Designing a Minibinder for a Nitrogen Fixation Protein

A phenylalanine sits in a loop near the end of our target, just ahead of a leucine-rich helix and among charged neighbours. The target is a nitrogen fixation protein from Candidatus Thiodictyon syntrophicum, possibly just one domain of it, and the binder is a 64-residue minibinder with three helices. Every structure and outcome here is a computer prediction, with nothing measured at the bench.

Target sequence: MKIAIATKDYTRVAGHAGQARHWLLYDSEAQGPQPVRVELPKAQVFHHWEGEGPHPLDGICAIVAGSAGEGFRRRMAKQGVELLLTGEPDADRALRSVLSGEVLPDPGFDPGMLLCRLRDLFSKH

Starting binder: SYPTEDEIRYIVRRRPKLASAENERDFLRFHRLFQMDRRGERLSRAEMEEYQRLYYKFDRIISQ

Computed backbone of the complex, before any changes:
């Protein structure tokens, strides 16, 4: 069983899964420390990837990300890859939640947006 | 950019739906958890539960 987490920098869950370059890859059957860090070459970022030949994330059954475009969602569904969207910002916590069966925060969990909205109240006369 | 603690106090005290000692403490606590997470500090399970609880509390109030 392989699970991939789309990340900004291997620590924070990324939005726009189809454009992510930095991934955490968990493999339940692999030996050694898990997860491993995977940087996709630009040509193998899913938005650009045409599906020819081996891919560093081959064999995943699930992807965790903050968001994904409609085209990416359809592509993953066609390939039988489960897409788990979440507002969880920490990539390691997201992975642990998936592995333990704990519920991930929904994509609407956005602490930064809440603070920006409060600040907007401050900015008017 | 994100509000400072002083800005949070100012705004909370001047908004009828937010103006209480409890809400001020809670919003400042939420802000501290946000800053901890943003700095890369690992939140405990209890801290993450508190963070989510405070998020949804204020999301409800501010979204009205």
């Amino acid at each position: 069983m392989k699970i991939a987490i789309a990340t900004k920098d291997y620590t924070r869950v990324a939005g726009h899964a189809g454009q992510a370059r930095h991934w955490l890859l968990y493999d339940s059957e692999a030996q050694g420390p898990q997860p491993v860090r995977v940087e996709l070459p630009k040509a193998q970022v899913f938005h650009h990837w045409e599906g020819e030949g081996p891919h560093p994330l081959d064999g995943i059954c699930a992807i965790v990300a903050g968001s994904a475009g409609e085209g990416f969602r359809r592509r993953m569904a066609k390939q039988g890859v489960e897409l788990l969207l979440t507002g969880e910002p920490d990539a390691d916590r997201a992975l642990r939640s998936v592995l333990s069966g704990e519920v991930l925060p929904d994509p609407g969990f956005d602490p930064g947006m809440l603070l920006c909205r409060l600040r907007d109240l401050f900015s008017k006369h | 950019s994100y509000p400072t603690e002083d800005e949070i106090r100012y705004i909370v005290r001047r908004r009828p739906k937010l103006a209480s000692a409890e809400n001020e403490r809670d919003f400042l606590r939420f802000h501290r958890l946000f800053q901890m997470d943003r700095r890369g500090e690992r939140l405990s399970r209890a801290e993450m539960e508190e963070y989510q609880r405070l998020y949804y509390k204020f999301d409800r109030i501010i979204s009205q």

All substitutions are in the binder. Each design is built from the running best, initially the starting binder, and compared with it. Only improvements carry forward.

1. Problem: The binder's Y51, in helix 3, rests against target F109 and P111. Evaluate Y51->F: is the predicted binder better, worse or equivalent? Solution: Equivalent. Phenylalanine keeps the same partners, which suggests that the hydroxyl adds little here.

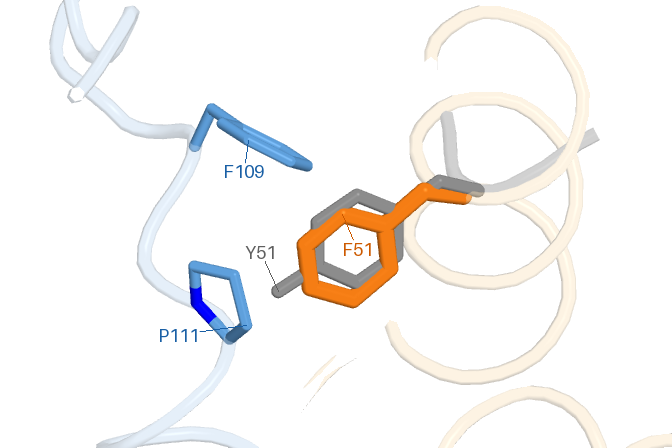
Y51->F beside target F109 and P111, with the old side chain gray, the new one orange and target residues blue. The close-ups each come from a single predicted structure, whose polar contacts are dashed; the text goes by what most predictions agree on, which may be fewer bonds.

2. Problem: The binder's F34, in helix 2, lies against target P111, G112 and L115, while its Q52, in helix 3, meets target F109. What is the expected outcome of F34->Y with Q52->R? Solution: Probably diminished binding. Both keep their partners, but binder D37 loses its salt bridge to target R93, and binder I8 leaves target L118. A hydroxyl or a charge may sit poorly against these nonpolar surfaces, though neither substitution can be singled out.

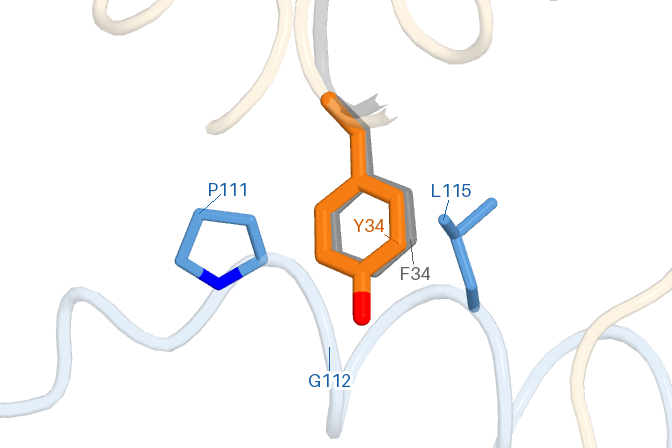
F34->Y near target P111, G112 and L115, with the old binder laid onto the new pose.

3. Problem: The binder's D59, in helix 3, forms a salt bridge with target R117. With D59->S, is binding predicted to drop? Solution: No, it is predicted to stay level. Serine only grazes target L114, and binder S63 loses its hydrogen bond to R117. These polar links seem dispensable, perhaps because water can replace them.

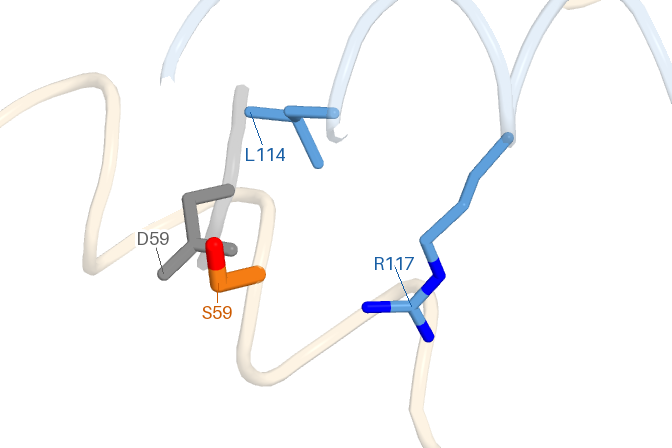
D59->S with target L114 and R117.

4. Problem: Two binder loop residues change: S1, which skims target C116 and R119, and R15, which leans on target L121. Would passing over S1->D with R15->M mean missing a better binder? Solution: No, predicted binding is about the same. Aspartate remains peripheral, and methionine still meets L121, plausibly standing in for arginine's hydrocarbon stem.

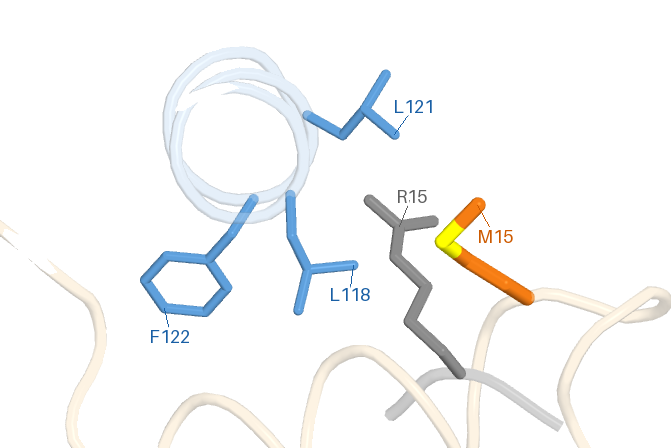
R15->M with target L118, L121 and F122.

5. Problem: The binder's I11, in helix 1, nestles against target L118 and F122. Might I11->V be expected to bind more poorly? Solution: No, binding should be similar. Valine keeps both partners and also meets target L121. A slightly smaller branched side chain apparently covers this greasy patch just as well.

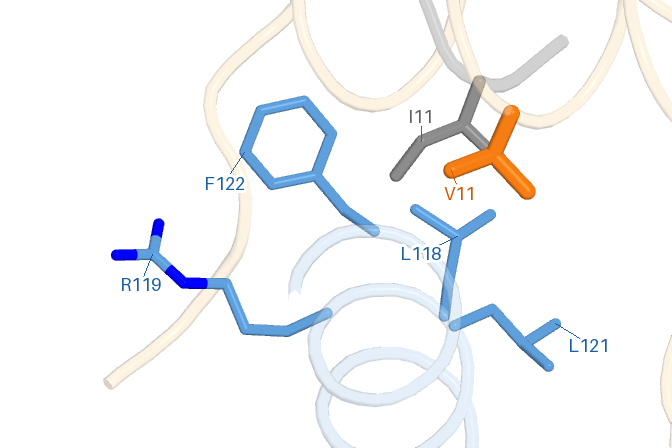
I11->V among target L118, R119, L121 and F122.

6. Problem: The binder's Y55, in helix 3, contacts the target from G108 through P111, plus L114, and hydrogen-bonds to the backbone of G108 and D110. Is Y55->G predicted to be favourable or unfavourable? Solution: Strongly unfavourable. The binder no longer has a reliable modelled placement. Losing the ring probably empties a central part of the interface, and glycine may also weaken the helix.

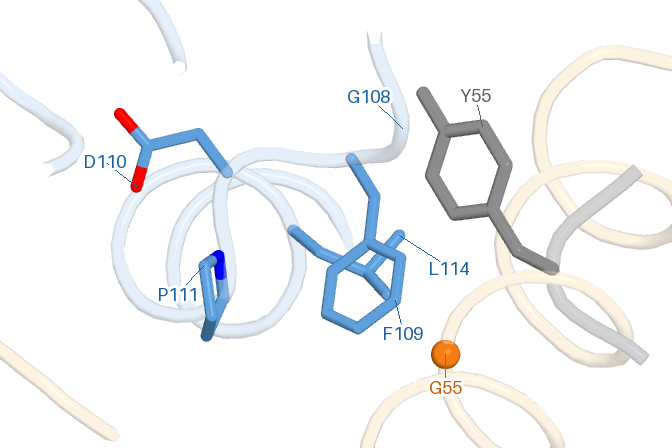
Y55->G with target G108, F109, D110, P111 and L114.

7. Problem: The binder's Y10, in helix 1, touches target F122. Does Y10->R make a better, worse or equivalent binder in the prediction? Solution: Equivalent. Arginine also lies against F122, so a long side chain seems able to replace the ring.

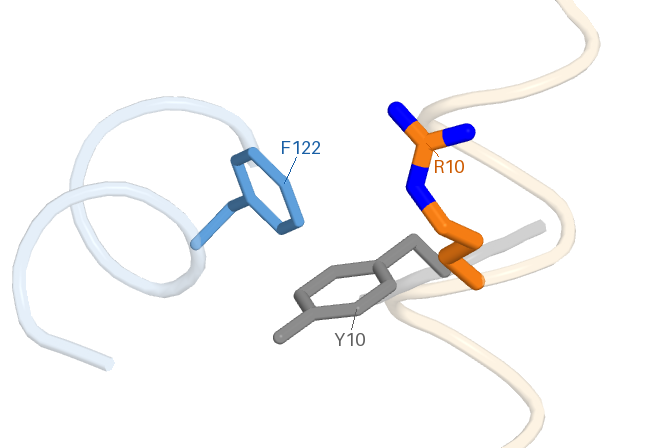
Y10->R next to target F122.

8. Problem: The binder's D37, in helix 2, pairs with the positive charge of target R93. What should we expect from D37->T? Solution: Probably unchanged binding. Neutral threonine only brushes R93, and binder M48 loses touch with target F109. This salt bridge, too, appears optional.

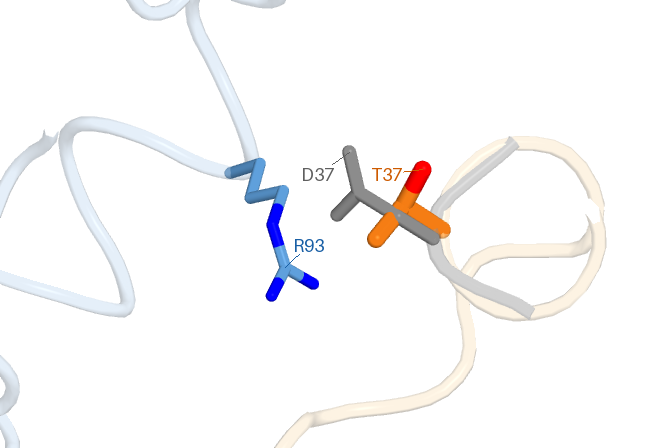
D37->T near target R93, with the old binder laid onto the new pose.

9. Problem: In a binder loop, R42 sits near the like charge of target R96, and L43 has no lasting partner. Suppose R42->E and L43->Q are introduced. Is binding predicted to fall? Solution: No, it should hold steady. Neither new residue settles against the target. The apparent repulsion is gone, but it may have cost little in a mobile loop.

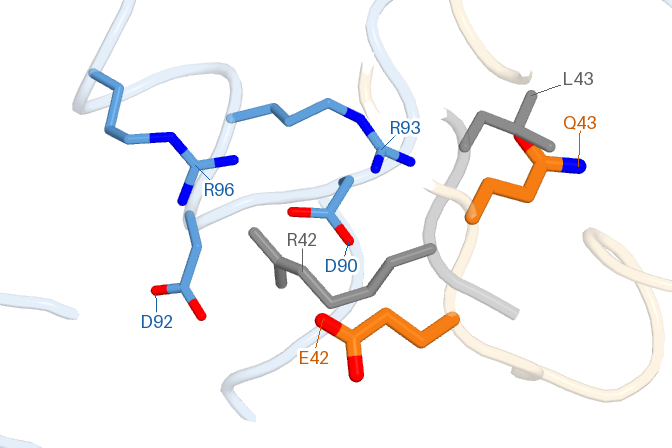
R42->E and L43->Q with target D90, D92, R93 and R96.

10. Problem: In the binder's helix 3, E49 makes no consistent target contact and Q52 touches target F109. Would skipping E49->R with Q52->M mean missing a better binder? Solution: Yes, the pair is predicted to bind better and becomes the running best. R49 forms a salt bridge with target E102, M52 spans target P105 and F109, and binder Y56 gains a hydrogen bond to target D106. Complementary charge and wider nonpolar contact could both help, but their shares are unknown.

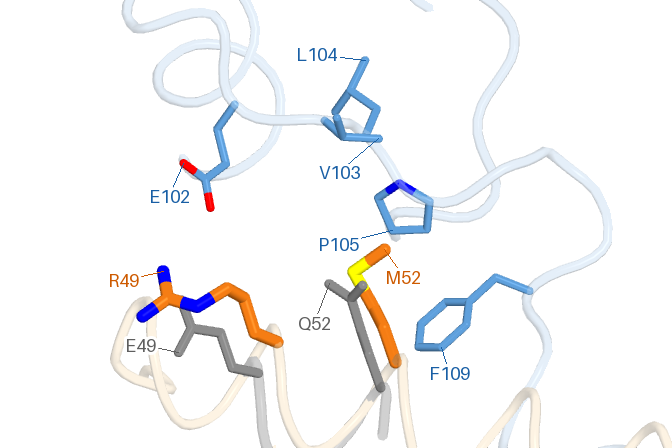
Q52->M and E49->R along target E102, V103, L104, P105 and F109.

11. Problem: The binder's loop residue L18 just reaches target L118, and its R42 remains near target R96. Should L18->V with R42->K be expected to bind more poorly? Solution: No, similar binding is expected. Valine has no regular partner, while lysine forms salt bridges with target D90 and D92. Such pairs may gain little because their charges are already well solvated.

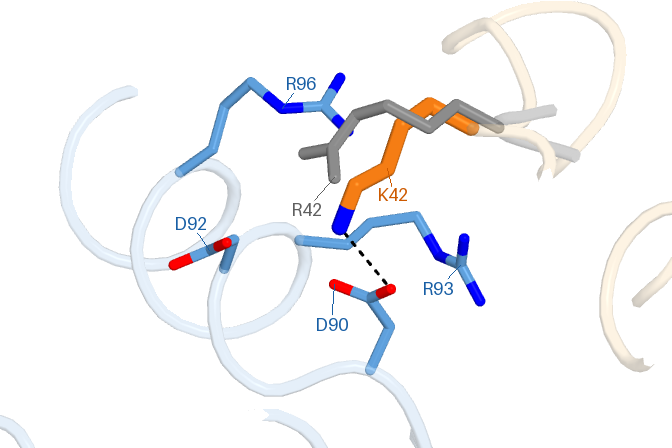
R42->K with target D90, D92, R93 and R96.

12. Problem: Binder Y51 still meets target F109 and P111, now with methionine next door. Is Y51->F predicted to be favourable or unfavourable in this setting? Solution: Neither; it looks neutral. The contacts persist, and the hydroxyl again seems unnecessary.

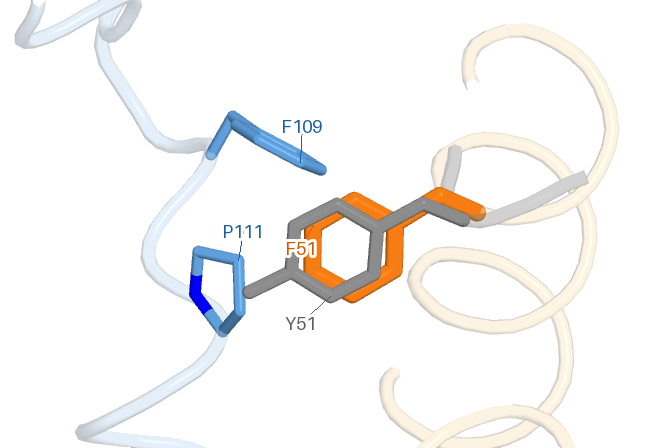
Y51->F in the running best, beside target F109 and P111.

13. Problem: Binder R15 now hydrogen-bonds to the backbone of target L121. Binder Y55 bonds to the backbone of target G108 and D110 and lies against F109, P111 and L114. Evaluate R15->V with Y55->F: predicted better, worse or equivalent? Solution: Equivalent. V15 falls out of contact, while F55 occupies the same site without the hydrogen bonds. Set beside the glycine result, this suggests that the ring matters far more than its hydroxyl.

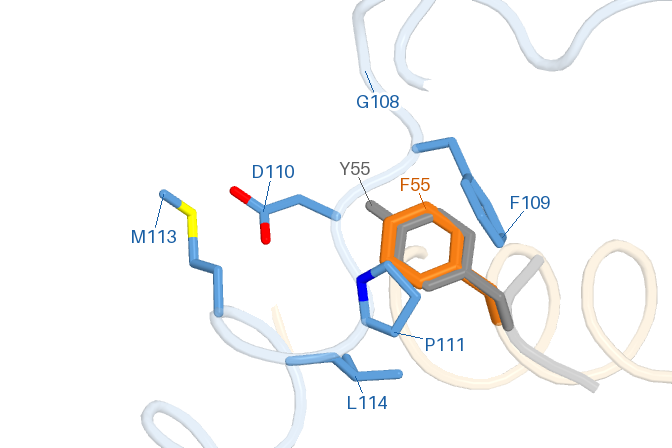
Y55->F with target G108, F109, D110, P111, M113 and L114.

14. Problem: Binder D37 pairs with target R93, and binder Y55 fills the space by target F109, P111 and L114. What is the expected outcome of D37->M with Y55->K? Solution: Probably greatly diminished binding, with no dependable modelled arrangement. Since position 37 tolerates threonine, lysine is the likelier cause, though it is not tested alone. A flexible, charged chain is a poor substitute for a flat ring.

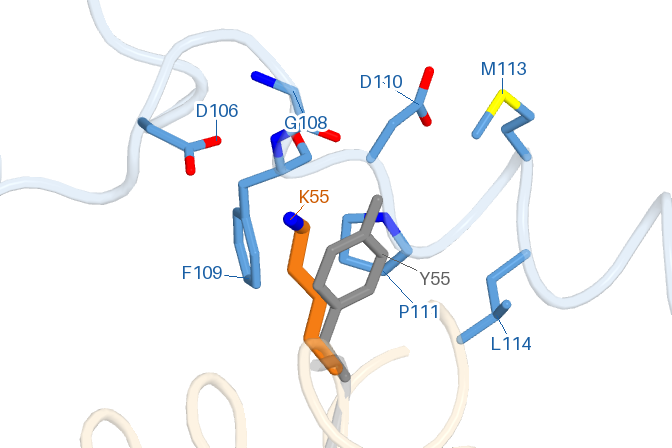
Y55->K near target F109, D110, P111 and L114, with the variant laid onto the earlier design's pose.

15. Problem: The binder's loop residue P3 touches target L115 and R119, and its R45, in helix 3, forms a salt bridge with target E102. Assume P3->I and R45->H are made. Is binding predicted to drop? Solution: No, it is predicted to stay level. Isoleucine trades L115 for target L118, and histidine touches E102 without the bridge. One leucine contact may simply replace another.

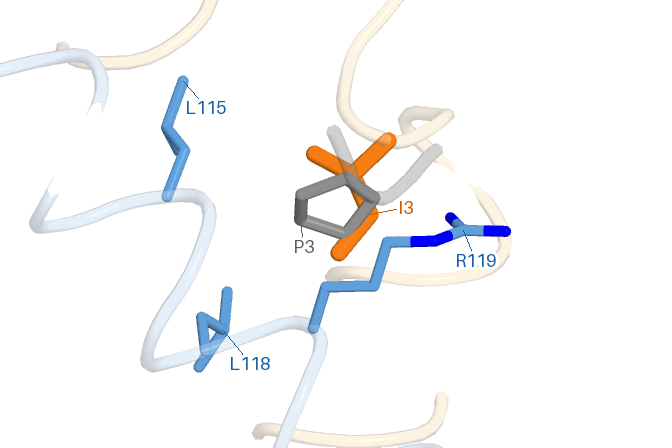
P3->I with target L115, L118 and R119.

16. Problem: Binder R15 bonds to the backbone of target L121, and binder Y51 meets target F109 and P111. Would leaving out R15->K with Y51->I cost us a better binder? Solution: No, predicted binding is about the same. Lysine rests against L121, and isoleucine keeps only P111. Position 51 seems not to need a ring, perhaps because its neighbours still cover F109.

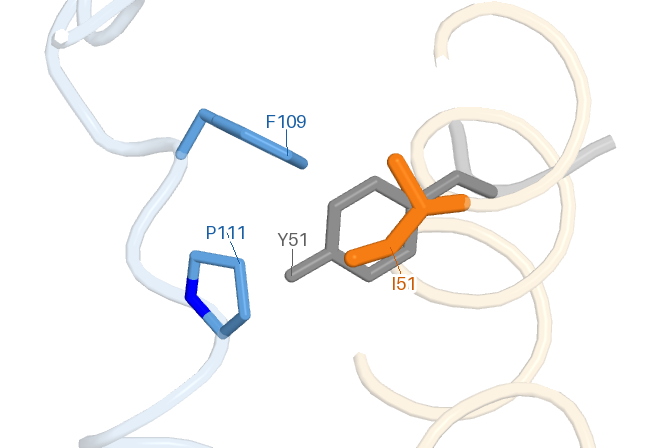
Y51->I beside target F109 and P111.

17. Problem: The binder's loop residue Y2 lies over target G112 and C116, and its R45 pairs with target E102. Might Y2->F with R45->H be expected to bind more poorly? Solution: No, binding should be similar. F2 keeps its partners, and its backbone hydrogen-bonds to target R119. H45 only skirts target R93, R96 and S97, another sign that the R45 salt bridge is expendable.

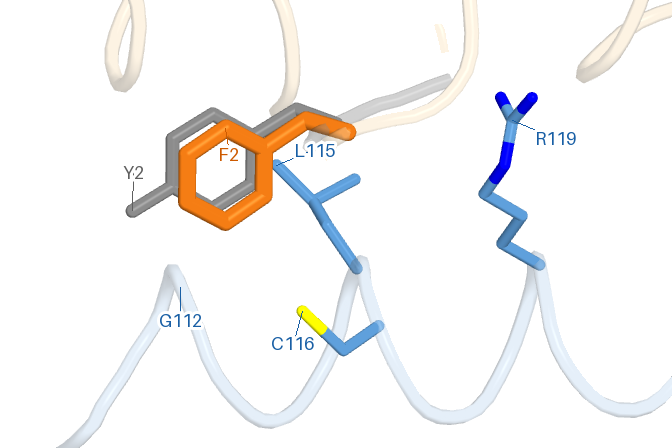
Y2->F with target G112, L115, C116 and R119.

18. Problem: The binder's M48, in helix 3, touches target F109. Is M48->F predicted to be favourable or unfavourable? Solution: Favourable, and it joins the running best. Phenylalanine keeps F109 and also reaches target R93 and P105. A broad, rigid ring probably fills the space between them better than methionine, and this lone substitution can take the credit.

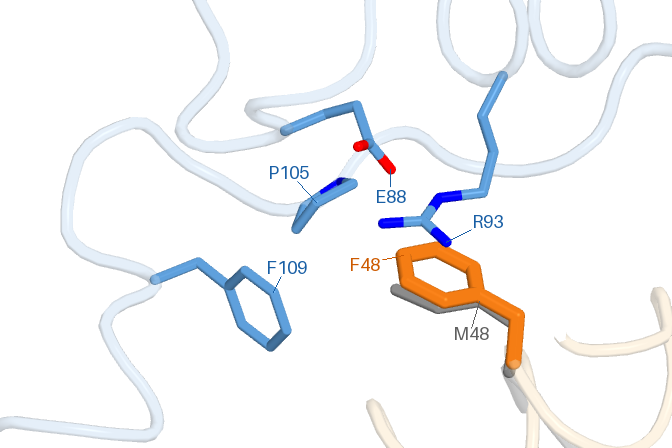
M48->F among target E88, R93, P105 and F109.

19. Problem: Binder D37 forms a salt bridge with target R93, and binder R45 now merely rests against target E102. Evaluate D37->E with R45->M: predicted better, worse or equivalent? Solution: Better, so both carry forward. E37 keeps the bridge, and M45 lies along target R93 and R96. The backbone of binder L43 gains a hydrogen bond to R93, and binder F48 reaches target E88. Methionine may suit the arginines' hydrocarbon stems without repelling their tips, but glutamate's longer reach could also contribute.

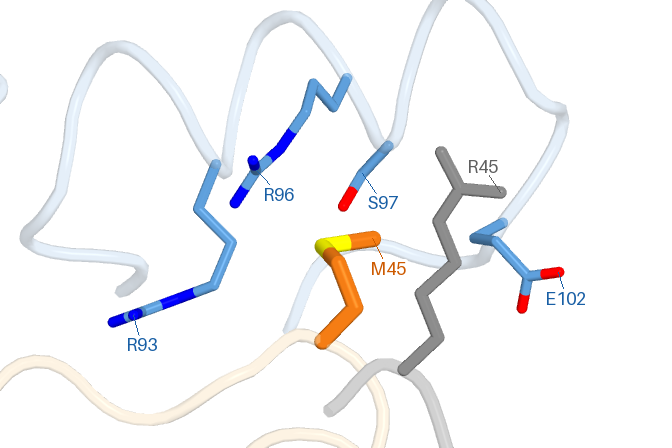
R45->M with target R93, R96, S97 and E102.

The overall best is design 19, which carries D37->E, R45->M, M48->F, E49->R and Q52->M. It is predicted to bind far better than the starting binder, and its modelled interface is confident.

Final binder: SYPTEDEIRYIVRRRPKLASAENERDFLRFHRLFQMERRGERLSMAEFREYMRLYYKFDRIISQ

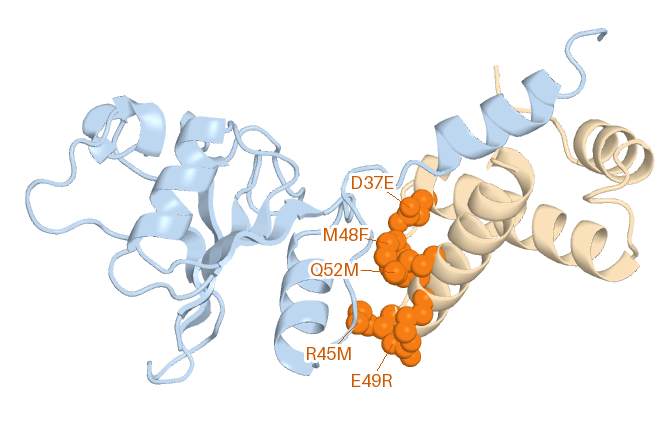
The whole final complex, with the target pale blue, the binder pale orange and side chains that differ from the start as orange spheres.

So what does this target want? The predictions favour an aromatic ring at binder position 55, against target F109, P111 and L114. Tyrosine and phenylalanine both serve. Nearby, they favour phenylalanine at binder 48, between target R93, P105 and F109.

Methionines at binder 45 and 52, glutamate at 37 and arginine at 49 are also favoured, but only as members of the pairs tested. The salt bridge from binder R49 is not among the final contacts, so its lasting role is uncertain.

Along the target's leucine-rich helix, the modelled interface uses nonpolar side chains at binder I8, I11, F27, F30 and F34, although I8, F27 and F30 are never varied. Binder positions 10, 15, 42, 51 and 59 tolerate the changes tried, and adding or removing a salt bridge often makes little predicted difference.

Above all, the predictions argue against removing the ring at binder 55, whether for glycine or, less certainly, lysine. They also disfavour tyrosine at 34 combined with arginine at 52.